This site asks a binder to cover exposed aromatic rings while accommodating the acidic and basic side chains around them. The target is a cold-shock protein from Sphingomonadaceae, and the binder is a nanobody of 121 residues, numbered sequentially along its chain. Structures and binding outcomes alike are computed predictions, not measurements.

Target sequence: MPVGTVKFFNESKGYGFIAPDGGGQDAFVHITAVERAGMQTLRENQRVAYDLEEDRRGKMAAGNLRAADDAAGGEAETDQASNDSEAE

Starting nanobody: QVQLVESGGGLVQAGGSLRLSCTASGYLSIFDILAWYRQAPGKERELVAAITSDGYTTYADSVKGRFTISRDNTKNTVSLQMDSLKPEDTAVYYCNADLIYGRYVDGADFWGQGTQVTVSS

Computed backbone of the complex, before any changes:
């Protein structure tokens, strides 16, 4: 489950990029994904957890955003084990 | 209807350099993201580099440190400087311009017809 740091978010244009913690290519994020997560905007250096999704044009974008700061205790727990495949 | 035109492709020896250029029938400055993609035979199209209207750049790991994307709104161009070329960089390179529609995820994007880059060893 990727976690990253917001590199910037242009509020007036409605998009930004998230740099993943493990390295790799930055993830595009659209304001609709931000609003779907219950947030109004993203701030530079904000930490977020996200999934990479393919949009209908075939381009990758960040979705299912959630606050990485709420992840207490680091990542020692994997309570998400098989949760996505079961908790449909 | 925006038309994108690439130029600068060709045959080059490994270790050499090429500069790709892309222009449009309309102003490129209206687009939120300008990008170069490439597609090698038998492979899926991949993002190579992108630059936003604010000047933020991102690169595929395979080209980082060798390729530089830049834009010049005065000349209405977006360019990809490709240095230290490898045979693995051989592909058709496509210019892409993306317009983000605020609250709509569907945005509009436009593609050029592509320019061939061939790197021989």
């Amino acid at each position: 489950m990727p976690v990253g740091t917001v590199k910037f978010f242009n509020e007036s244009k409605g998009y930004g990029f998230i740099a993943p913690d493990g390295g790799g290519q930055d993830a595009f994020v659209h304001i609709t994904a931000v609003e779907r997560a219950g947030m109004q905007t993203l701030r530079e250096n904000q930490r977020v957890a996200y999934d990479l999704e393919e949009d209908r044009r075939g381009k990758m974008a960040a979705g299912n955003l959630r606050a990485a700061d709420d992840a207490a205790g680091g990542e020692a727990e994997t309570d998400q084990a098989s949760n996505d495949s079961e908790a449909e | 209807q925006v038309q994108l035109v690439e130029s600068g492709g060709g045959l080059v020896q490994a270790g050499g350099s090429l500069r790709l250029s892309c222009t449009a029938s309309g102003y490129l400055s209206i687009f939120d993201i300008l990008a170069w993609y490439r597609q090698a035979p038998g492979k899926e199209r991949e993002l190579v580099a992108a630059i936003t209207s604010d000047g933020y750049t991102t690169y595929a790991d395979s080209v980082k440190g060798r390729f530089t994307i830049s834009r010049d709104n005065t000349k209405n161009t977006v360019s990809l400087q490709m240095d230290s070329l490898k045979p693995e960089d051989t592909a058709v390179y496509y210019c892409n311009a993306d317009l983000i529609y605020g609250r709509y995820v569907d945005g509009a994007d436009f593609w050029g017809q592509g320019t061939q880059v061939t790197v021989s060893s």

The target's strands present F8, Y15, F17, F28 and H30, with K13, D26, R56 and R57 in loops, K59 on a strand and E35 on a helix. The nanobody meets this surface with CDR1, CDR2 and CDR3. Each design is made from the running best, initially the starting nanobody, and compared with it.

The first design combines Y56Q in CDR2 with R103L in CDR3, and predicted affinity goes down. Binder Y56 lies against target K7, F8, F17 and D26 and hydrogen-bonds to D26, while binder R103 forms a salt bridge with target E35. Glutamine gives up the ring and leucine the charge. The variant has no reliable modelled pose, and the loss cannot be assigned to either change alone.

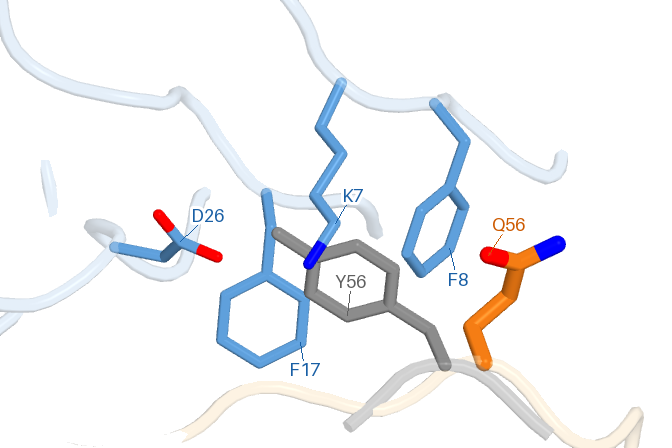
Y56Q beside target K7, F8, F17 and D26, with the old side chain gray, the new one orange and target residues blue. Only one of the repeated predictions is pictured each time, with dashes for its possible hydrogen bonds; the discussion ignores those that don't recur across predictions.

With N96D and I100L, both in CDR3, predicted target engagement is comparable to the running best. Binder D96 turns a hydrogen bond with target K59 into a salt bridge, and L100 covers target Y15 and F28 as isoleucine does. Binder T58 and W111 also pick up packing on target F17 and K59, respectively. These additions bring no clear gain, and neither change is kept.

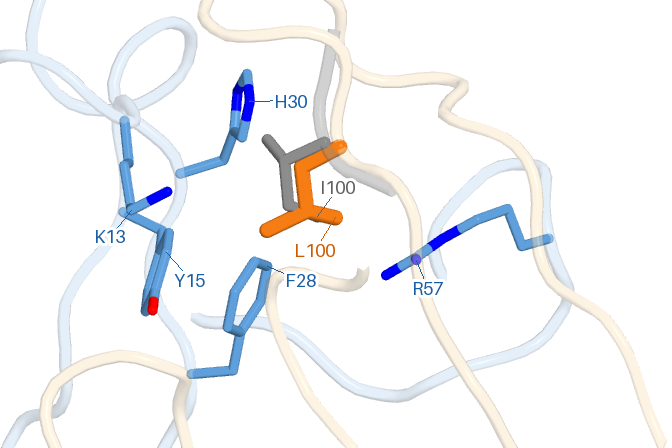
I100L near target Y15, F28 and H30.

The variant pairing Y56M with I100V is one to drop, as it is predicted to bind far worse. Methionine replaces the binder ring that rests on target F8 and F17, and valine shortens the side chain over target Y15 and F28. Both aromatic patches may lose cover, but no dependable pose emerges to show it.

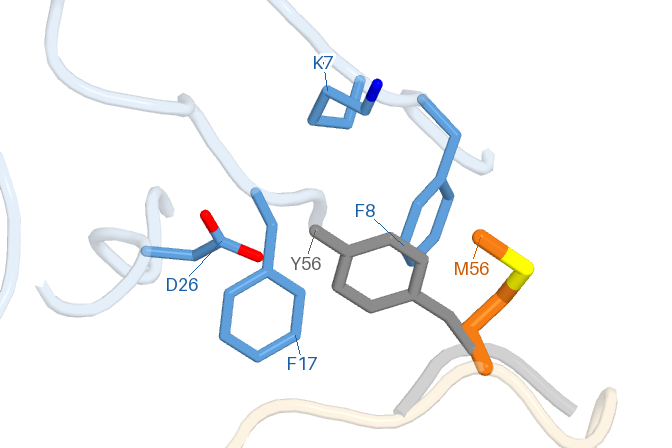
Y56M near target K7, F8, F17 and D26, with the variant laid onto the earlier design's pose.

For Y56M alone, predicted affinity falls sharply, again without a trustworthy pose. This isolates binder position 56. Methionine is hydrophobic, but it has neither tyrosine's flat face for target F8 and F17 nor its hydroxyl for D26. The inference is that general greasiness cannot replace that combination.

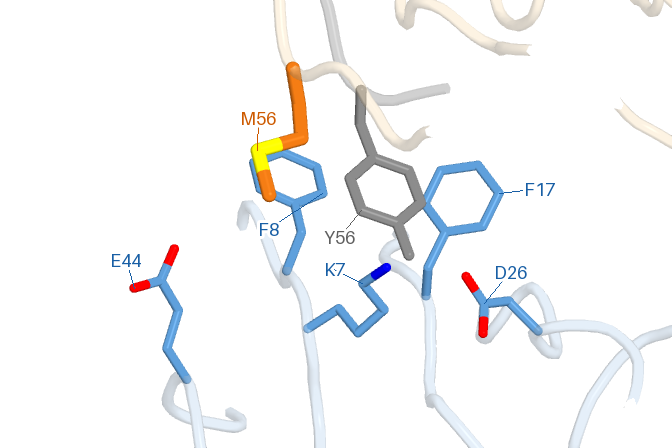
Y56M beside target K7, F8, F17 and D26.

R103L alone leaves predicted engagement about level with the running best. The binder's salt bridge to target E35 disappears, and leucine only grazes target T32. That bridge appears dispensable, perhaps because water competes well for exposed charges. The result also points to Y56Q as the likelier cause of the first design's loss. The binder keeps R103.

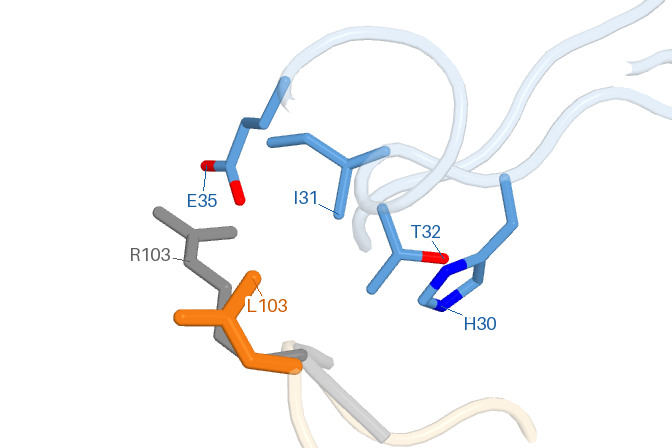
R103L near target T32 and E35.

The Y56R and D98I variant is predicted to bind far worse and is set aside. In CDR3, binder D98 forms salt bridges with target R57 and K59, which isoleucine cannot do. Arginine at binder position 56 removes the aromatic ring and could put positive charge near target K7. Either change could be costly, and the pose is too uncertain to say more.

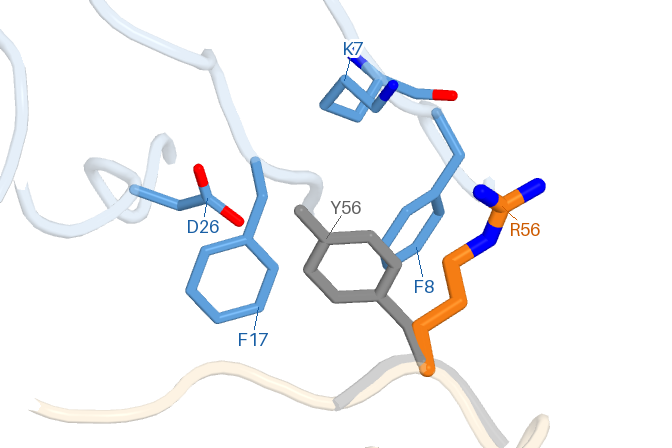
Y56R near target K7, F8, F17 and D26, with the variant laid onto the earlier design's pose.

Y56P with Y104L sends predicted affinity steeply down. Binder Y104, in CDR3, only brushes target H30, so it has little direct contact to lose. Proline at binder position 56 removes the ring and hydroxyl and constrains the CDR2 backbone. That makes it the likelier cause, though the changes are not separated and the model settles on no pose.

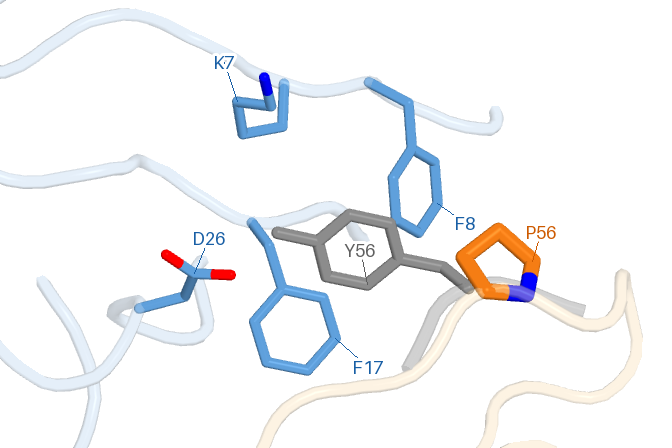
Y56P near target K7, F8, F17 and D26, with the variant laid onto the earlier design's pose.

With D54E in CDR2 and D106Y in CDR3, predicted engagement is reduced. Binder D54 sits at the fringe of target F8 and N10, and glutamate extends its reach while keeping the charge. Binder D106 has a salt bridge with target R56 that tyrosine cannot preserve. Without a reliable pose, neither the added length nor the missing charge can be singled out.

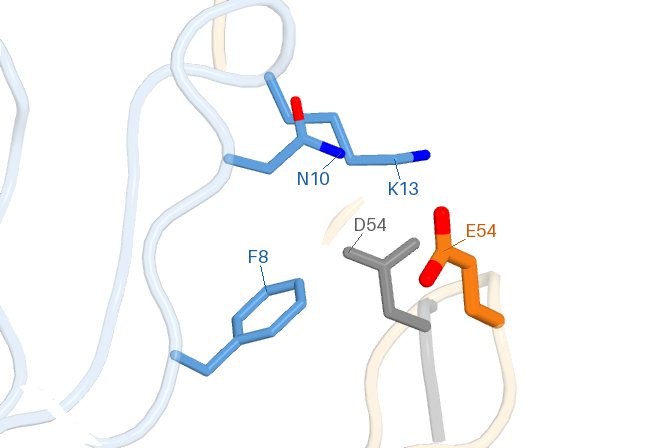
D54E near target F8, N10 and K13.

The variant carrying T52L and I100V is also predicted to bind worse and is dropped. Binder T52, in CDR2, rests against target F17, where leucine may be too bulky. Valine at binder position 100 may reach target Y15 and F28 less well than isoleucine or leucine. Both readings are tentative, since the pose is unresolved and valine is never tried alone.

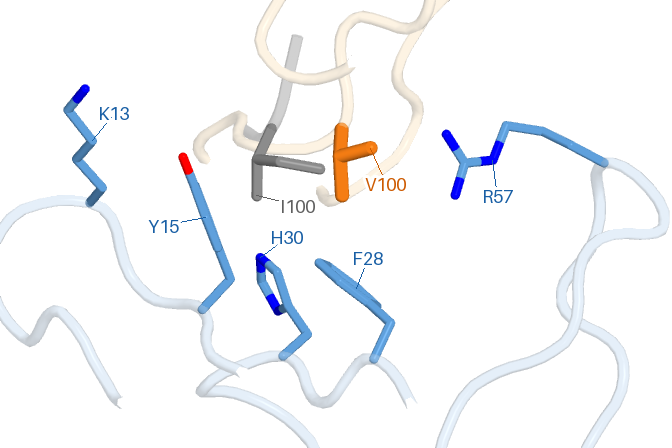
I100V near target Y15, F28 and H30.

For G102F with Y104H, both in CDR3, predicted affinity is flat. Binder G102 makes a backbone hydrogen bond to target H30, whereas F102 packs against target G14 and I31. The backbone bond to H30 now comes from binder H104. There is evidently room in the model for a large side chain at position 102, but this pair offers no net advantage and is not retained.

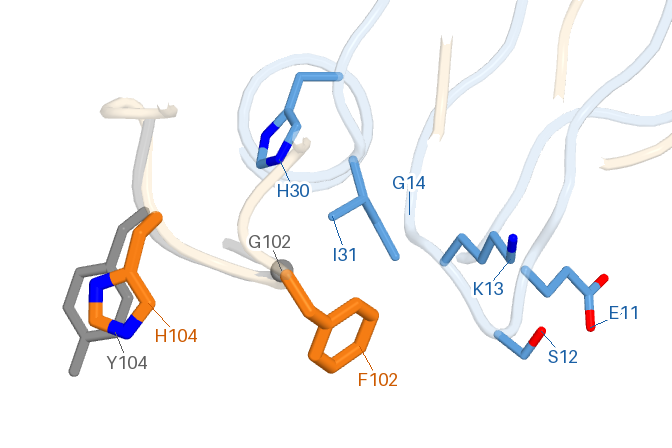
G102F and Y104H near target G14, H30 and I31.

With G102R and G107D in CDR3, predicted engagement improves on the running best. Binder R102 lies along target K13 and I31 and hydrogen-bonds to the backbone of E11, using both its long stem and its polar tip. Binder Y101 takes over the backbone bond to target H30, and binder D32 adds packing on target K13. Meanwhile, binder R103 loses its bridge to target E35, and binder Y56 its packing on target D26.

Binder position 107 goes from a glancing contact with target R57 to no steady contact. The contacts therefore suggest R102 as the main contributor, although it is not isolated. Both changes carry forward.

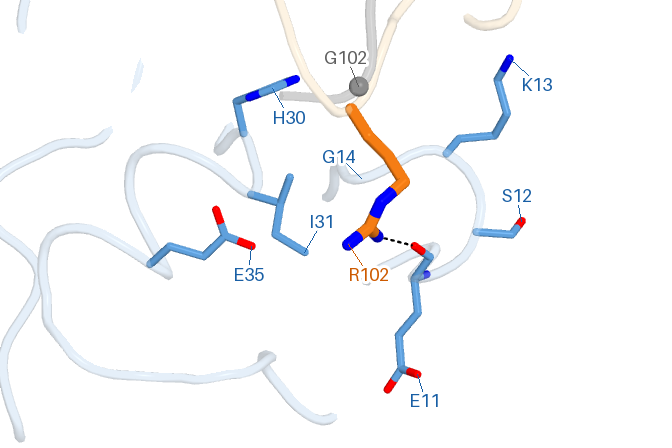
G102R near target E11, K13, H30 and I31.

The Y104R variant is a keeper, predicted to bind better. Where the binder's tyrosine only skims target H30, arginine packs against it and forms a salt bridge with target D55. It also comes close to target R57, a like charge, but the new contacts appear to outweigh that repulsion. As the only change, Y104R earns the credit and joins the running best.

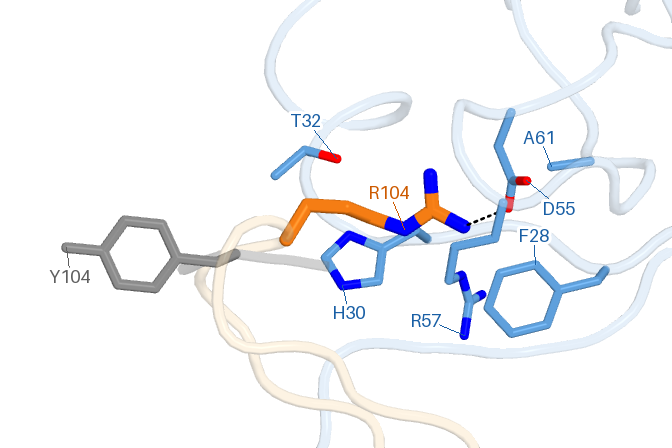
Y104R near target H30, D55 and R57.

Y59P in CDR2 lowers predicted affinity. Binder Y59 hydrogen-bonds through its backbone to target Q25, while proline, which has no amide hydrogen and restricts the chain, makes only slight contact. Binder T58 picks up a backbone bond to Q25, but binder W111 loses its packing on target K59. The backbone geometry at this edge probably matters, and the tyrosine stays.

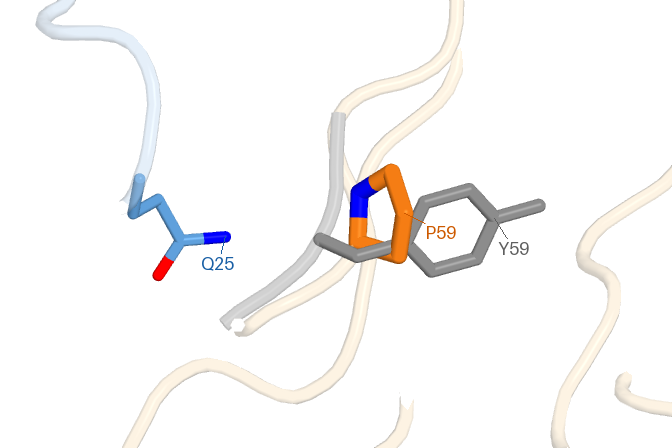
Y59P beside target Q25.

With D54L and D107N, predicted engagement falls below the running best. Binder position 54 remains in marginal contact with target N10. Binder D107 now lies loosely near target H30, R56 and R57, and asparagine stays near H30 and R57. Removing negative charge beside the target's arginines might hurt, as might exposing a leucine, but these faint contacts do not explain the result.

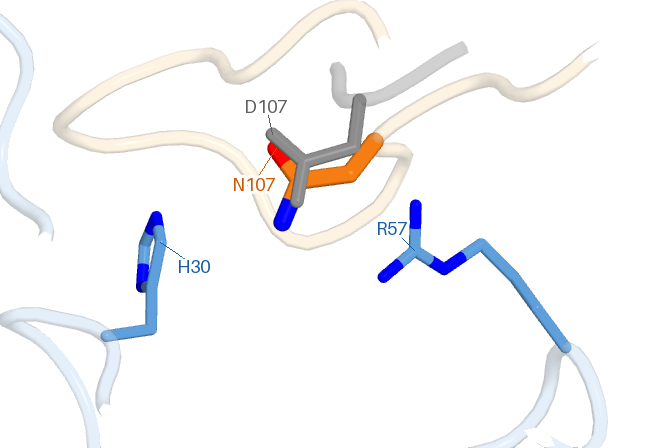
D107N near target H30 and R57.

The variant with L28I in CDR1 and D54G in CDR2 is predicted to bind better and becomes the running best. Binder position 28 has no steady target contact before or after. Glycine gives up the faint contact of binder D54 with target N10, and binder Y37 loses its packing on target K59. The contacts do not account for the gain. An effect on loop shape is possible, and both changes carry forward with the credit undivided.

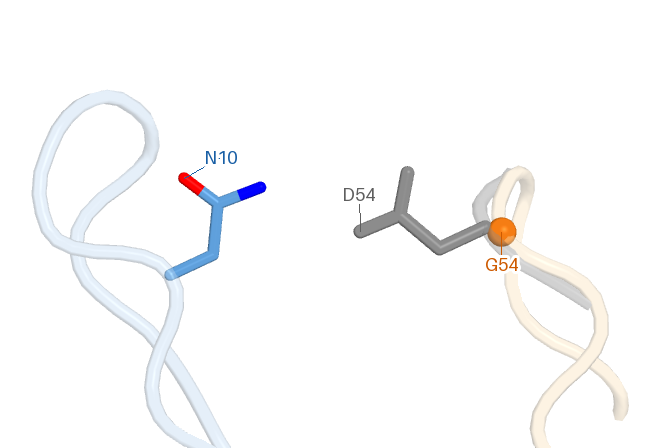
D54G near target N10.

For V105P with D107G in CDR3, predicted affinity is down. Binder V105 only grazes target R56, whereas proline packs against target H30 and T32, and G107 loses the aspartate's light contacts with H30 and R57. Binder D106 gains packing and a salt bridge with target R56, plus a backbone bond to R57. However, binder R104 loses both H30 and its bridge to target D55. The loop seems to trade a valuable arrangement for a poorer one, and neither change is kept.

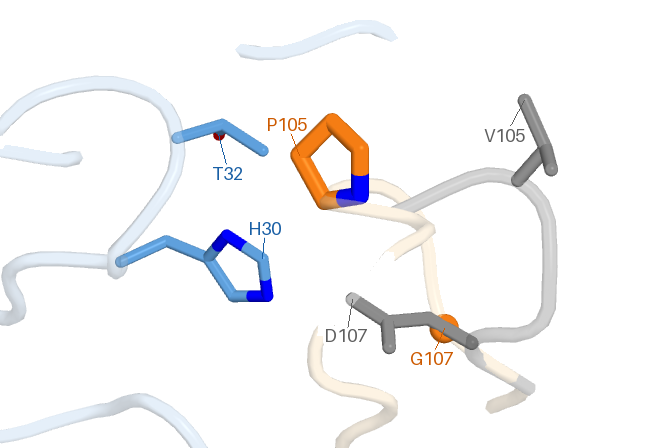
V105P and D107G near target H30 and T32, with the old binder laid onto the new pose.

With D32L in CDR1 and Y56N, predicted engagement is greatly reduced. Leucine cannot keep the salt bridge that binder D32 makes with target K13 while resting on Y15. Asparagine can hydrogen-bond, but lacks the ring that binder Y56 lays on target K7, F8 and F17. No credible pose results, and because position 56 is already known to be sensitive, the cost of D32L remains unknown.

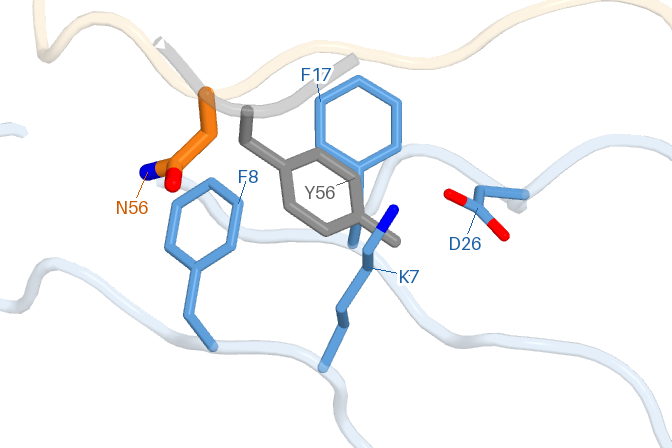
Y56N near target K7, F8, F17 and D26.

The best design overall carries L28I, D54G, G102R, Y104R and G107D. It is predicted to bind far better than the starting nanobody, with a confidently modelled interface in which binder R102 also forms a salt bridge with target E35.

Final nanobody: QVQLVESGGGLVQAGGSLRLSCTASGYISIFDILAWYRQAPGKERELVAAITSGGYTTYADSVKGRFTISRDNTKNTVSLQMDSLKPEDTAVYYCNADLIYRRRVDDADFWGQGTQVTVSS

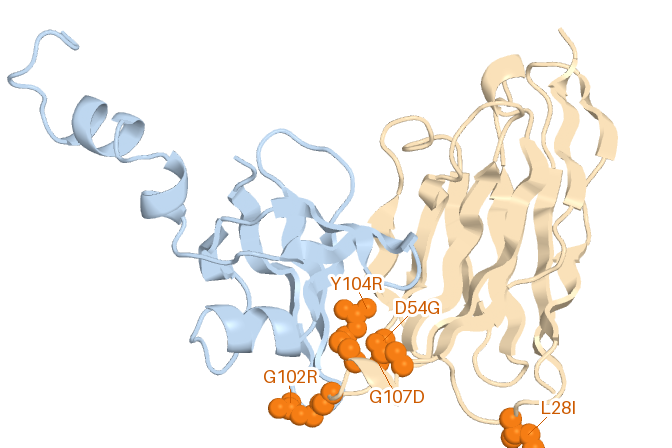
The whole final complex, with the target pale blue, the binder pale orange and the side chains that differ from the start as orange spheres.

The predictions favor a binder that covers the target's aromatic strands and pairs with the charges around them. Tyrosine at binder position 56 is the clearest requirement, with its ring on target F8 and F17 and its hydroxyl available to D26. Every design replacing it fares worse. Binder I33, T52 and I100 complete the cover over target Y15, F17 and F28, and leucine appears tolerable at position 100.

Around that core, the favored design keeps binder D32 against target K13, and binder D98 and D109 against the basic patch of target R57 and K59, though none is tested alone. In CDR3, the predictions favor arginine at position 104 for target H30 and D55 and, less certainly, at position 102 for target E11, I31 and E35. Binder R103 appears optional. Glycine at 54 and aspartate at 107 belong to the best combination without demonstrated individual roles.

The predictions argue against losing the ring at binder position 56, placing proline at 59, or reshaping CDR3 so that R104 leaves its partners. An added salt bridge is worth judging by what the rest of the loop gives up to make it.